# Side-chain swaps in a nanobody against a Myxococcales cupin domain protein

The target is a cupin domain protein from Myxococcales.

Target sequence: MNEPLEITPETFHGWQLDPIIDELLASEPTSREGKSARTLAKTPALTVVLTVLRQGQQLHEHRAPAPALVVPLRGEVVFEHDNESATVGVDGRQVLAMGQGQTHRVEARTDSAFLLVLGPRQ

Starting nanobody, numbered sequentially along the chain: QVQLVESGGALVQPGGSLRLSCAASGFTNNPDFMRWYRQAPGKEREWVAGMMVVFGDLSYEDSVKGRFTISRDDARNTVYLQMNSLKPEDTAVYYCNVETWLQYWGQGTQVTVSS

In silico complex, binder last:
């Protein structure tokens, strides 16, 4: 598979995420930049991005492009929006929902992996 | 078929500016990362700047922070590197790199900074 999966009514597909997470964590970009990502699926209604961050890595404040869920796969990250924060961690089974247009900053408390699941723009 | 074509490399004096372009074609979806690398004569290729596309997050190698800016024009499917305050040590072949499930590389463009 050389590109994101297009999900159609005929699609029935499973990923083995641990090997992909391991590949991203070991990659030269993650070693150098502290972060990596791979879009697993993309359709007009749904985009799924696997994101990997090294401990202490931050993503600058940015605007959510669509309604989103953040589903933890490894470790723990913190999302900040205004004066609020949310922990997204696998041990606590903590999932975050974010509305389109919210600004937020991200910080990895540990080496972390999560799915960013984006819905359609509203 | 995916193609990356860099342009904009030139000979400039120290303190000058250049804007490099990378025209990308053949992609059906947004990439996950877009990057610039460079390779000076006799040295290893090194990362210069990167863009994590889904988050719009920009990163720079320490020696170019404040001088170089990576950007993208989605309408033209083009990645830019604006290089200001150029120094002789910035002399290198600059490569565009695009990451999806695969890594794609351009052929490079020569930047020479010399008095």
């Amino acid at each position: 598979m050389n590109e994101p999966l297009e999900i159609t009514p005929e699609t029935f597909h499973g990923w083995q995420l641990d090997p992909i997470i391991d590949e991203l964590l070991a990659s030269e970009p993650t070693s150098r930049e502290g972060k990596s990502a791979r879009t697993l699926a993309k359709t007009p209604a749904l985009t799924v991005v696997l994101t990997v961050l090294r401990q202490g890595q931050q993503l600058h404040e940015h605007r959510a492009p669509a309604p989103a869920l953040v589903v933890p796969l490894r470790g723990e990250v913190v999302f900040e929006h205004d004066n609020e924060s949310a922990t997204v961690g696998v041990d606590g089974r903590q999932v975050l929902a974010m509305g389109q247009g919210q600004t937020h900053r991200v910080e990895a408390r540990t080496d972390s992996a999560f799915l960013l699941v984006l819905g359609p723009r509203q | 078929q995916v193609q990356l074509v860099e342009s904009g490399g030139a000979l400039v004096q120290p303190g000058g500016s250049l804007r490099l372009s990378c025209a990308a074609s053949g992609f059906t979806n947004n990439p996950d990362f877009m990057r610039w690398y460079r390779q000076a004569p006799g040295k290893e290729r090194e990362w210069v700047a990167g863009m994590m596309v889904v988050f719009g997050d920009l990163s720079y190698e320490d020696s170019v922070k404040g001088r170089f800016t990576i950007s993208r024009d989605d309408a033209r499917n083009t990645v830019y590197l604006q290089m200001n305050s150029l120094k002789p040590e910035d002399t290198a072949v600059y490569y565009c790199n695009v990451e999806t499930w695969l890594q794609y590389w351009g052929q490079g463009t020569q930047v020479t900074v010399s008095s």

Every structure and binding effect described here is computed, and none is measured.

## 1. N30D, M52I and F55Y

Together, N30D, M52I and F55Y are predicted to strengthen binding over the starting design. In CDR2, Y55 keeps the phenylalanine's contacts with target T51, L59, H62 and L116, loses F114 and adds a hydrogen bond to T51. Binder I52 retains target K35 but gives up L59, while position 30 still only grazes target K42. Binder F33 also loses contact with target A37.

A ring bearing a hydroxyl plausibly suits this partly polar patch, although no swap can be credited alone. The variant becomes the reference, the design on which further swaps are made and judged.

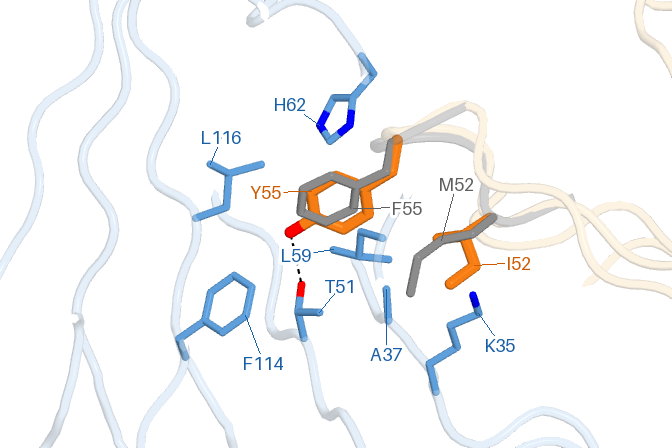
F55Y and M52I, with old side chains in gray, new ones in orange and target residues, including K35, T51, L59 and H62, in blue. Throughout, dashed lines are the polar contacts of just the one model drawn; the text counts only contacts that most of the models share.

## 2. Y55S, D57N and S59Q

With Y55S, D57N and S59Q, predicted binding is far weaker, and the nanobody cannot be placed reliably. In the reference, binder D57 forms a salt bridge with target K35 and hydrogen bonds with target H60, whereas binder S59 makes little contact. Losing both the charge at 57 and the ring at 55 is a likely cause. The reference stands.

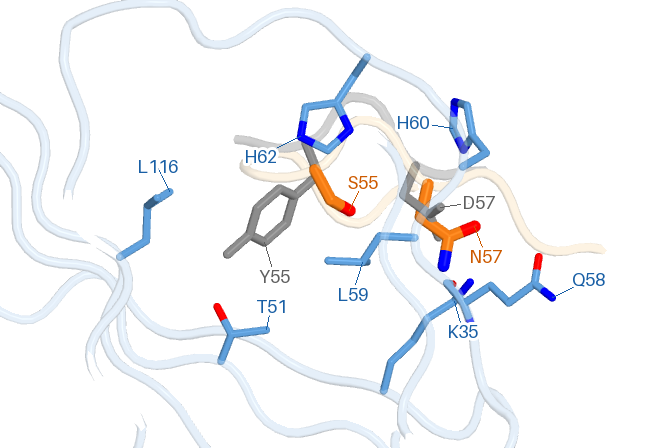
Y55S and D57N, laid onto the reference pose beside target K35, T51, L59, H60 and H62.

## 3. E99W

The CDR3 swap E99W leaves predicted binding about the same. The glutamate only brushes target R38, while the tryptophan rests against target P29. Binder F33 also reaches P29, and binder R35 and Y37 gain polar links to target E28. The contacts do not explain why these additions bring no benefit, and the swap is not kept.

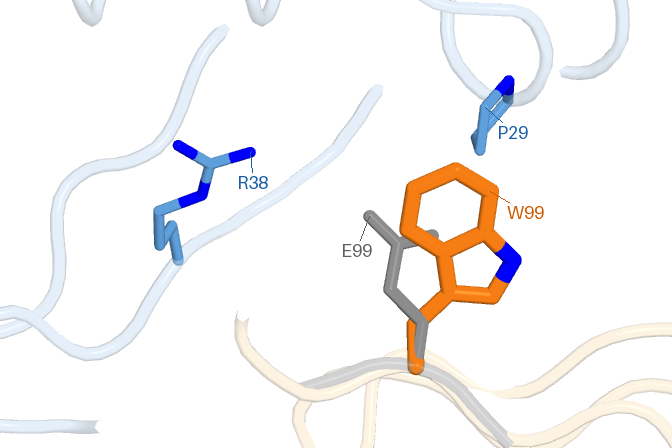
E99W with target P29 and R38.

## 4. V54I and L102T

The pair V54I and L102T ranks better than the reference. One carbon larger than valine, I54 keeps target V49 and extends to L118, while T102 largely withdraws from target N2. Elsewhere, binder F33 meets target P29, and binder Y37 hydrogen-bonds to target E28. Fuller hydrophobic packing may account for the gain, but the round does not separate the swaps. Both are carried forward.

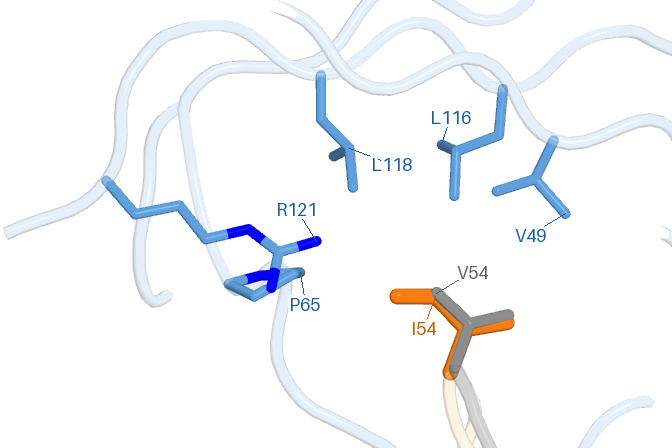
V54I among target residues including V49, L116 and L118.

## 5. F33Y, Y55V and D57N

Combining F33Y, Y55V and D57N is predicted to weaken binding greatly, and no dependable complex emerges. Valine probably cannot span the surface that binder Y55 covers, and asparagine lacks the charge that pairs with target K35. The added hydroxyl at 33, a position next to target P29 and S36, cannot be judged separately. None of the swaps is retained.

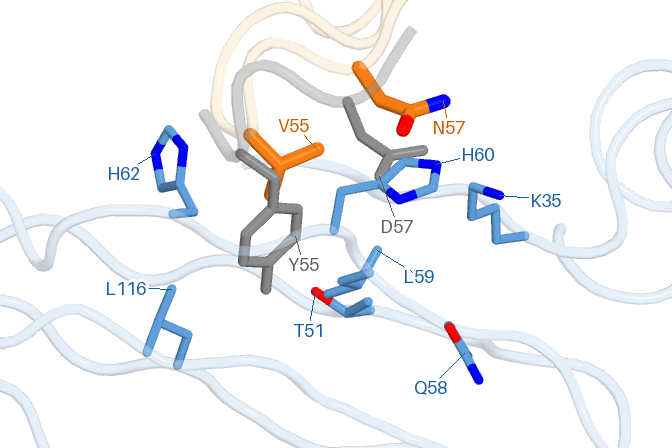
Y55V and D57N with target K35, T51, L59, H60 and L116.

## 6. L58T

L58T makes no appreciable difference to the ranking. Binder L58 has no persistent partner on the target, and threonine only skims target K35 and H60. Although it adjoins the closely engaged D57, this CDR2 position appears to contribute little. The reference keeps leucine.

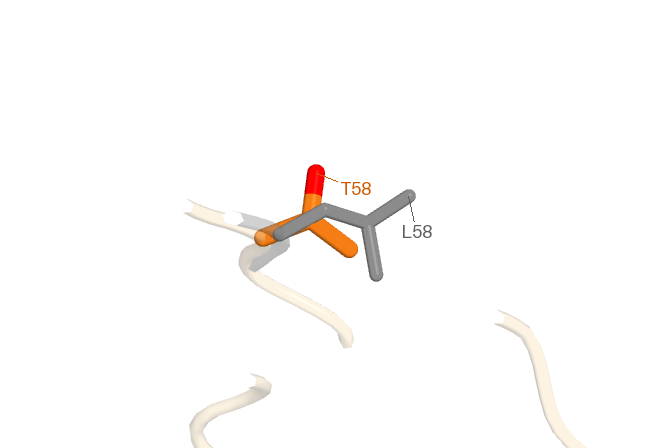
L58T, with no target residue near enough to be drawn.

## 7. Y55E, D57S and W101L

Predicted binding is much weaker with Y55E, D57S and W101L, and the arrangement of the two chains becomes uncertain. In the reference, W101 of CDR3 lies against the target's N-terminal residues, R38 and L40, and hydrogen-bonds to the backbone of T39. Leucine offers neither so broad a surface nor a side-chain donor. Its share of the loss is unknown, because two well-connected CDR2 residues change with it. The variant is set aside.

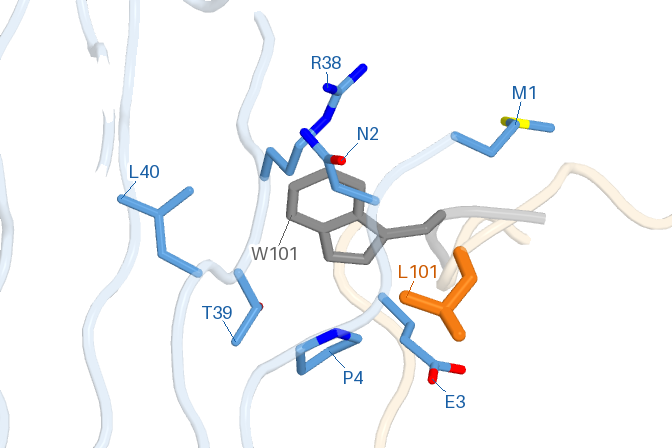
W101L with target M1 to P4 and R38 to L40.

## 8. Y55D

On its own, Y55D ranks far worse and yields no trustworthy placement. Aspartate is too short to replace the ring against target T51, L59, H62 and L116, and burying a charge beside leucines is likely to be costly. This round shows that a change at binder position 55 alone can disrupt the modelled interface. Tyrosine stays.

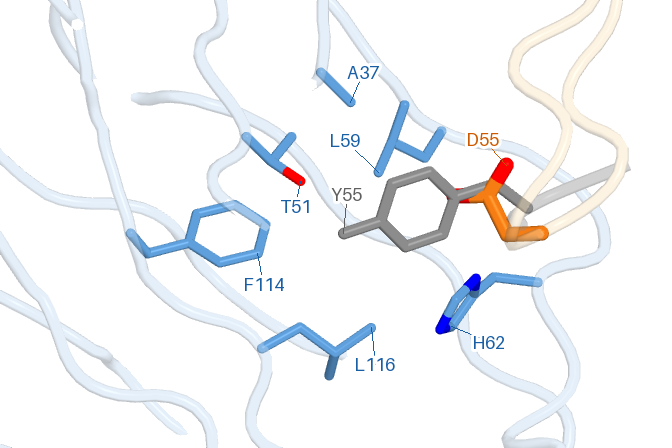
Y55D with target T51, L59, H62, F114 and L116.

## 9. D32Q and Y55F

D32Q with Y55F is predicted to weaken binding sharply, leaving the complex poorly defined. In the reference, D32 of CDR1 sits against target R38 and T39, hydrogen-bonding to both the backbone and side chain of T39. Y55F removes the hydroxyl that bonds to target T51, but the starting design forms an interface with phenylalanine there. Suspicion therefore falls more on the longer, neutral glutamine. Neither swap is kept.

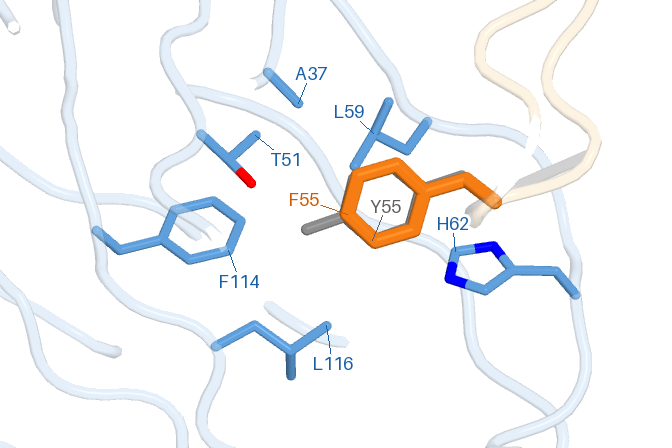
Y55F with target T51, L59, H62, F114 and L116.

## 10. D32E and T102D

The variant carrying D32E and T102D ranks worse. Binder E32 preserves the hydrogen bonds to target T39 but loses contact with R38, and D102 has no lasting partner. Binder W101, meanwhile, loses target L40 and its bond to the T39 backbone. Either the extra length at 32 or the new charge at 102 could be unsettling the tryptophan. The reference is unchanged.

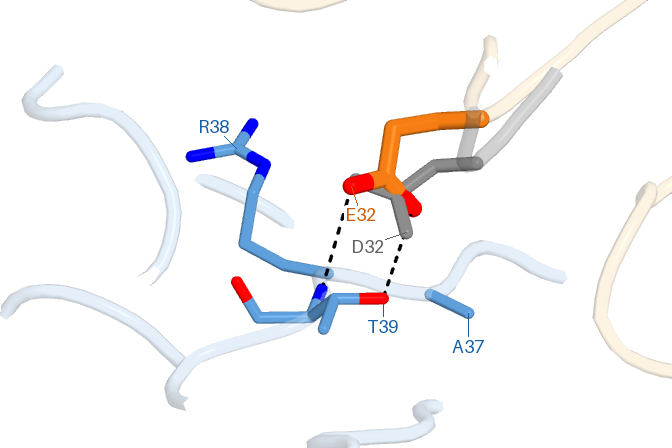
D32E with target A37, R38 and T39.

## 11. F33Q and D57R

After F33Q and D57R, predicted binding is far weaker, with no reliable structure to inspect. Arginine puts a long, positive side chain where aspartate paired with target K35, so repulsion is a reasonable inference. Glutamine also removes the ring beside target P29 and S36, with an effect that is not isolated. Both swaps are dropped.

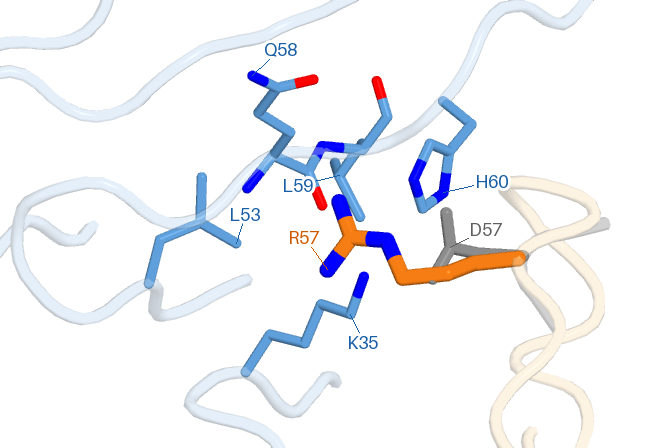
D57R, laid onto the reference pose beside target K35, Q58, L59 and H60.

## 12. R35P, Y55Q and D57N

R35P, Y55Q and D57N together rank far worse, and the nanobody finds no well-defined position. Again, the ring facing target L59 and H62 disappears along with the charge facing target K35. Binder R35 only grazes target P29 in the reference, but proline could distort the nanobody's own strand. The reference is retained.

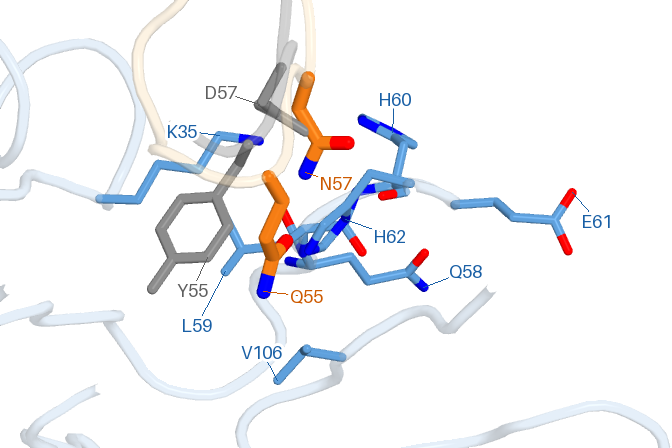
Y55Q and D57N, laid onto the reference pose beside target K35, L59, H60 and H62.

## 13. D32Y, F33L and I54V

The set D32Y, F33L and I54V is predicted to weaken binding substantially. Binder Y32 reaches target P4 and keeps the bond to the T39 backbone, but not the one to its side chain. Binder L33 makes only glancing contact, and V54 gives up target L118. Although binder N29 also gains P4, binder Y37 and W101 lose their hydrogen bonds to the target. The new packing apparently cannot offset these scattered losses, and nothing is carried forward.

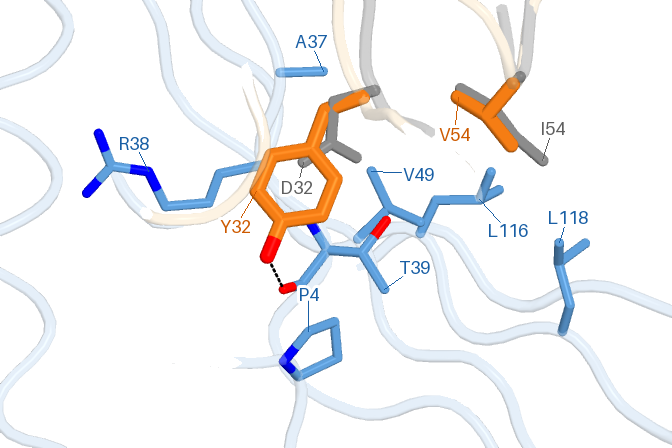
D32Y and I54V with target P4, R38, T39, V49 and L118.

## 14. F33G

With F33G alone, predicted binding is far stronger. The phenylalanine lies against target P29 and S36, whereas glycine makes no sustained contact. The gains appear in its neighbours: binder D32 forms a salt bridge with target R38, and binder R35 settles against target E33, recovering a salt bridge present in the starting design.

Removing the ring may let these charged pairs approach, or glycine may allow a more suitable backbone shape. Tyrosine, glutamine and leucine, tried here only alongside other swaps, all retain considerable bulk. This variant becomes the reference.

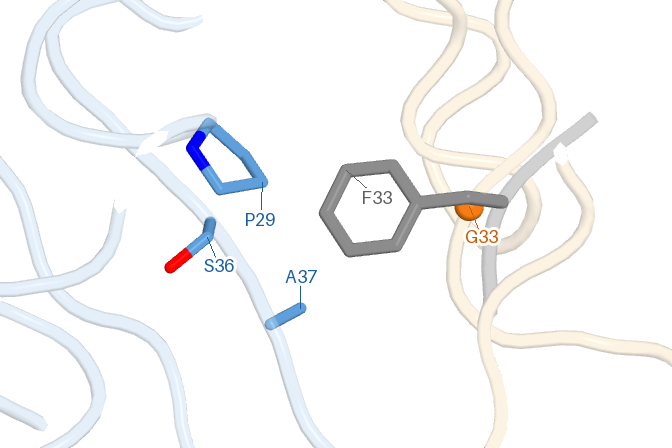
F33G with target P29, S36 and A37.

## 15. D32Y and I54T

Pairing D32Y with I54T ranks far worse and leaves the binding geometry unresolved. Tyrosine cannot maintain the aspartate's salt bridge to target R38, and threonine brings a polar group to the hydrophobic contact with target V49. Either change could contribute, and neither is adopted.

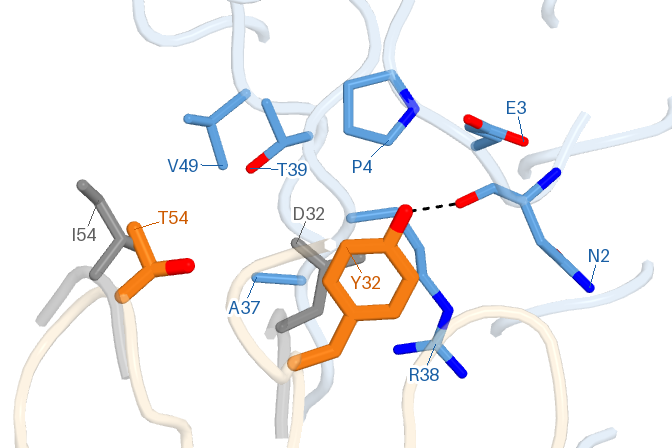
D32Y and I54T with target P4, A37, R38, T39 and V49.

## 16. S59T

Predicted binding is essentially unchanged by S59T. Serine and threonine both rest against target E33, and the added methyl group finds no new partner. The reference keeps serine.

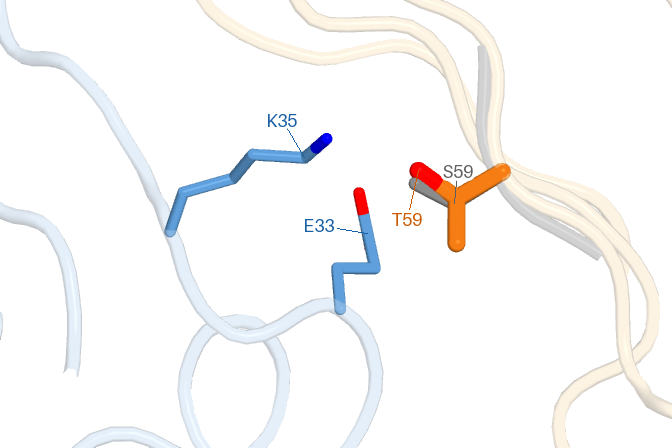
S59T with target E33 and K35.

## What the predictions favor

The best design overall comes from round 14. It carries N30D, F33G, M52I, V54I, F55Y and L102T, ranks far better than the start and has a confidently predicted interface.

Final sequence: QVQLVESGGALVQPGGSLRLSCAASGFTNDPDGMRWYRQAPGKEREWVAGMIVIYGDLSYEDSVKGRFTISRDDARNTVYLQMNSLKPEDTAVYYCNVETWTQYWGQGTQVTVSS

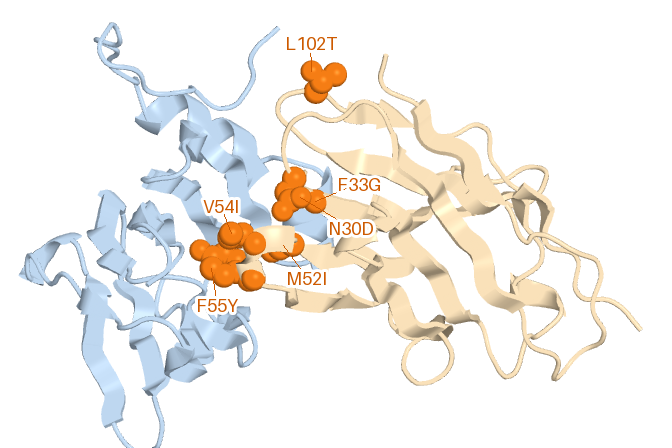
The whole final complex, with the target in pale blue, the binder in pale orange and side chains that differ from the start as orange spheres.

In CDR2, the predictions favor an aromatic residue at 55, with tyrosine able both to cover target L59, H62 and L116 and to hydrogen-bond to T51. Beside it they favor a hydrophobic residue at 54 against target V49, and aspartate at 57 for target K35 and H60, although neither position is varied alone.

In CDR1, they favor a short acid at 32 for target R38 and T39, and glycine at 33, which seems to help both that acid and binder R35 form salt bridges. In CDR3, W101 supplies a broad ring against the target's N terminus and L40, while E99 and the backbone of T100 engage target R38. Framework Y37 and W47, which are never swapped, meet target E28 and E33 respectively.

The changes to avoid are small or charged replacements at 55 and, on the evidence of combined swaps, longer side chains at 32 or loss of the acid at 57. Positions 58, 59 and 99 tolerate the swaps tried without benefit. Added contact alone is a poor guide on this target: a tryptophan at 99 leaves predicted binding level, whereas removing the ring at 33 improves the prediction greatly.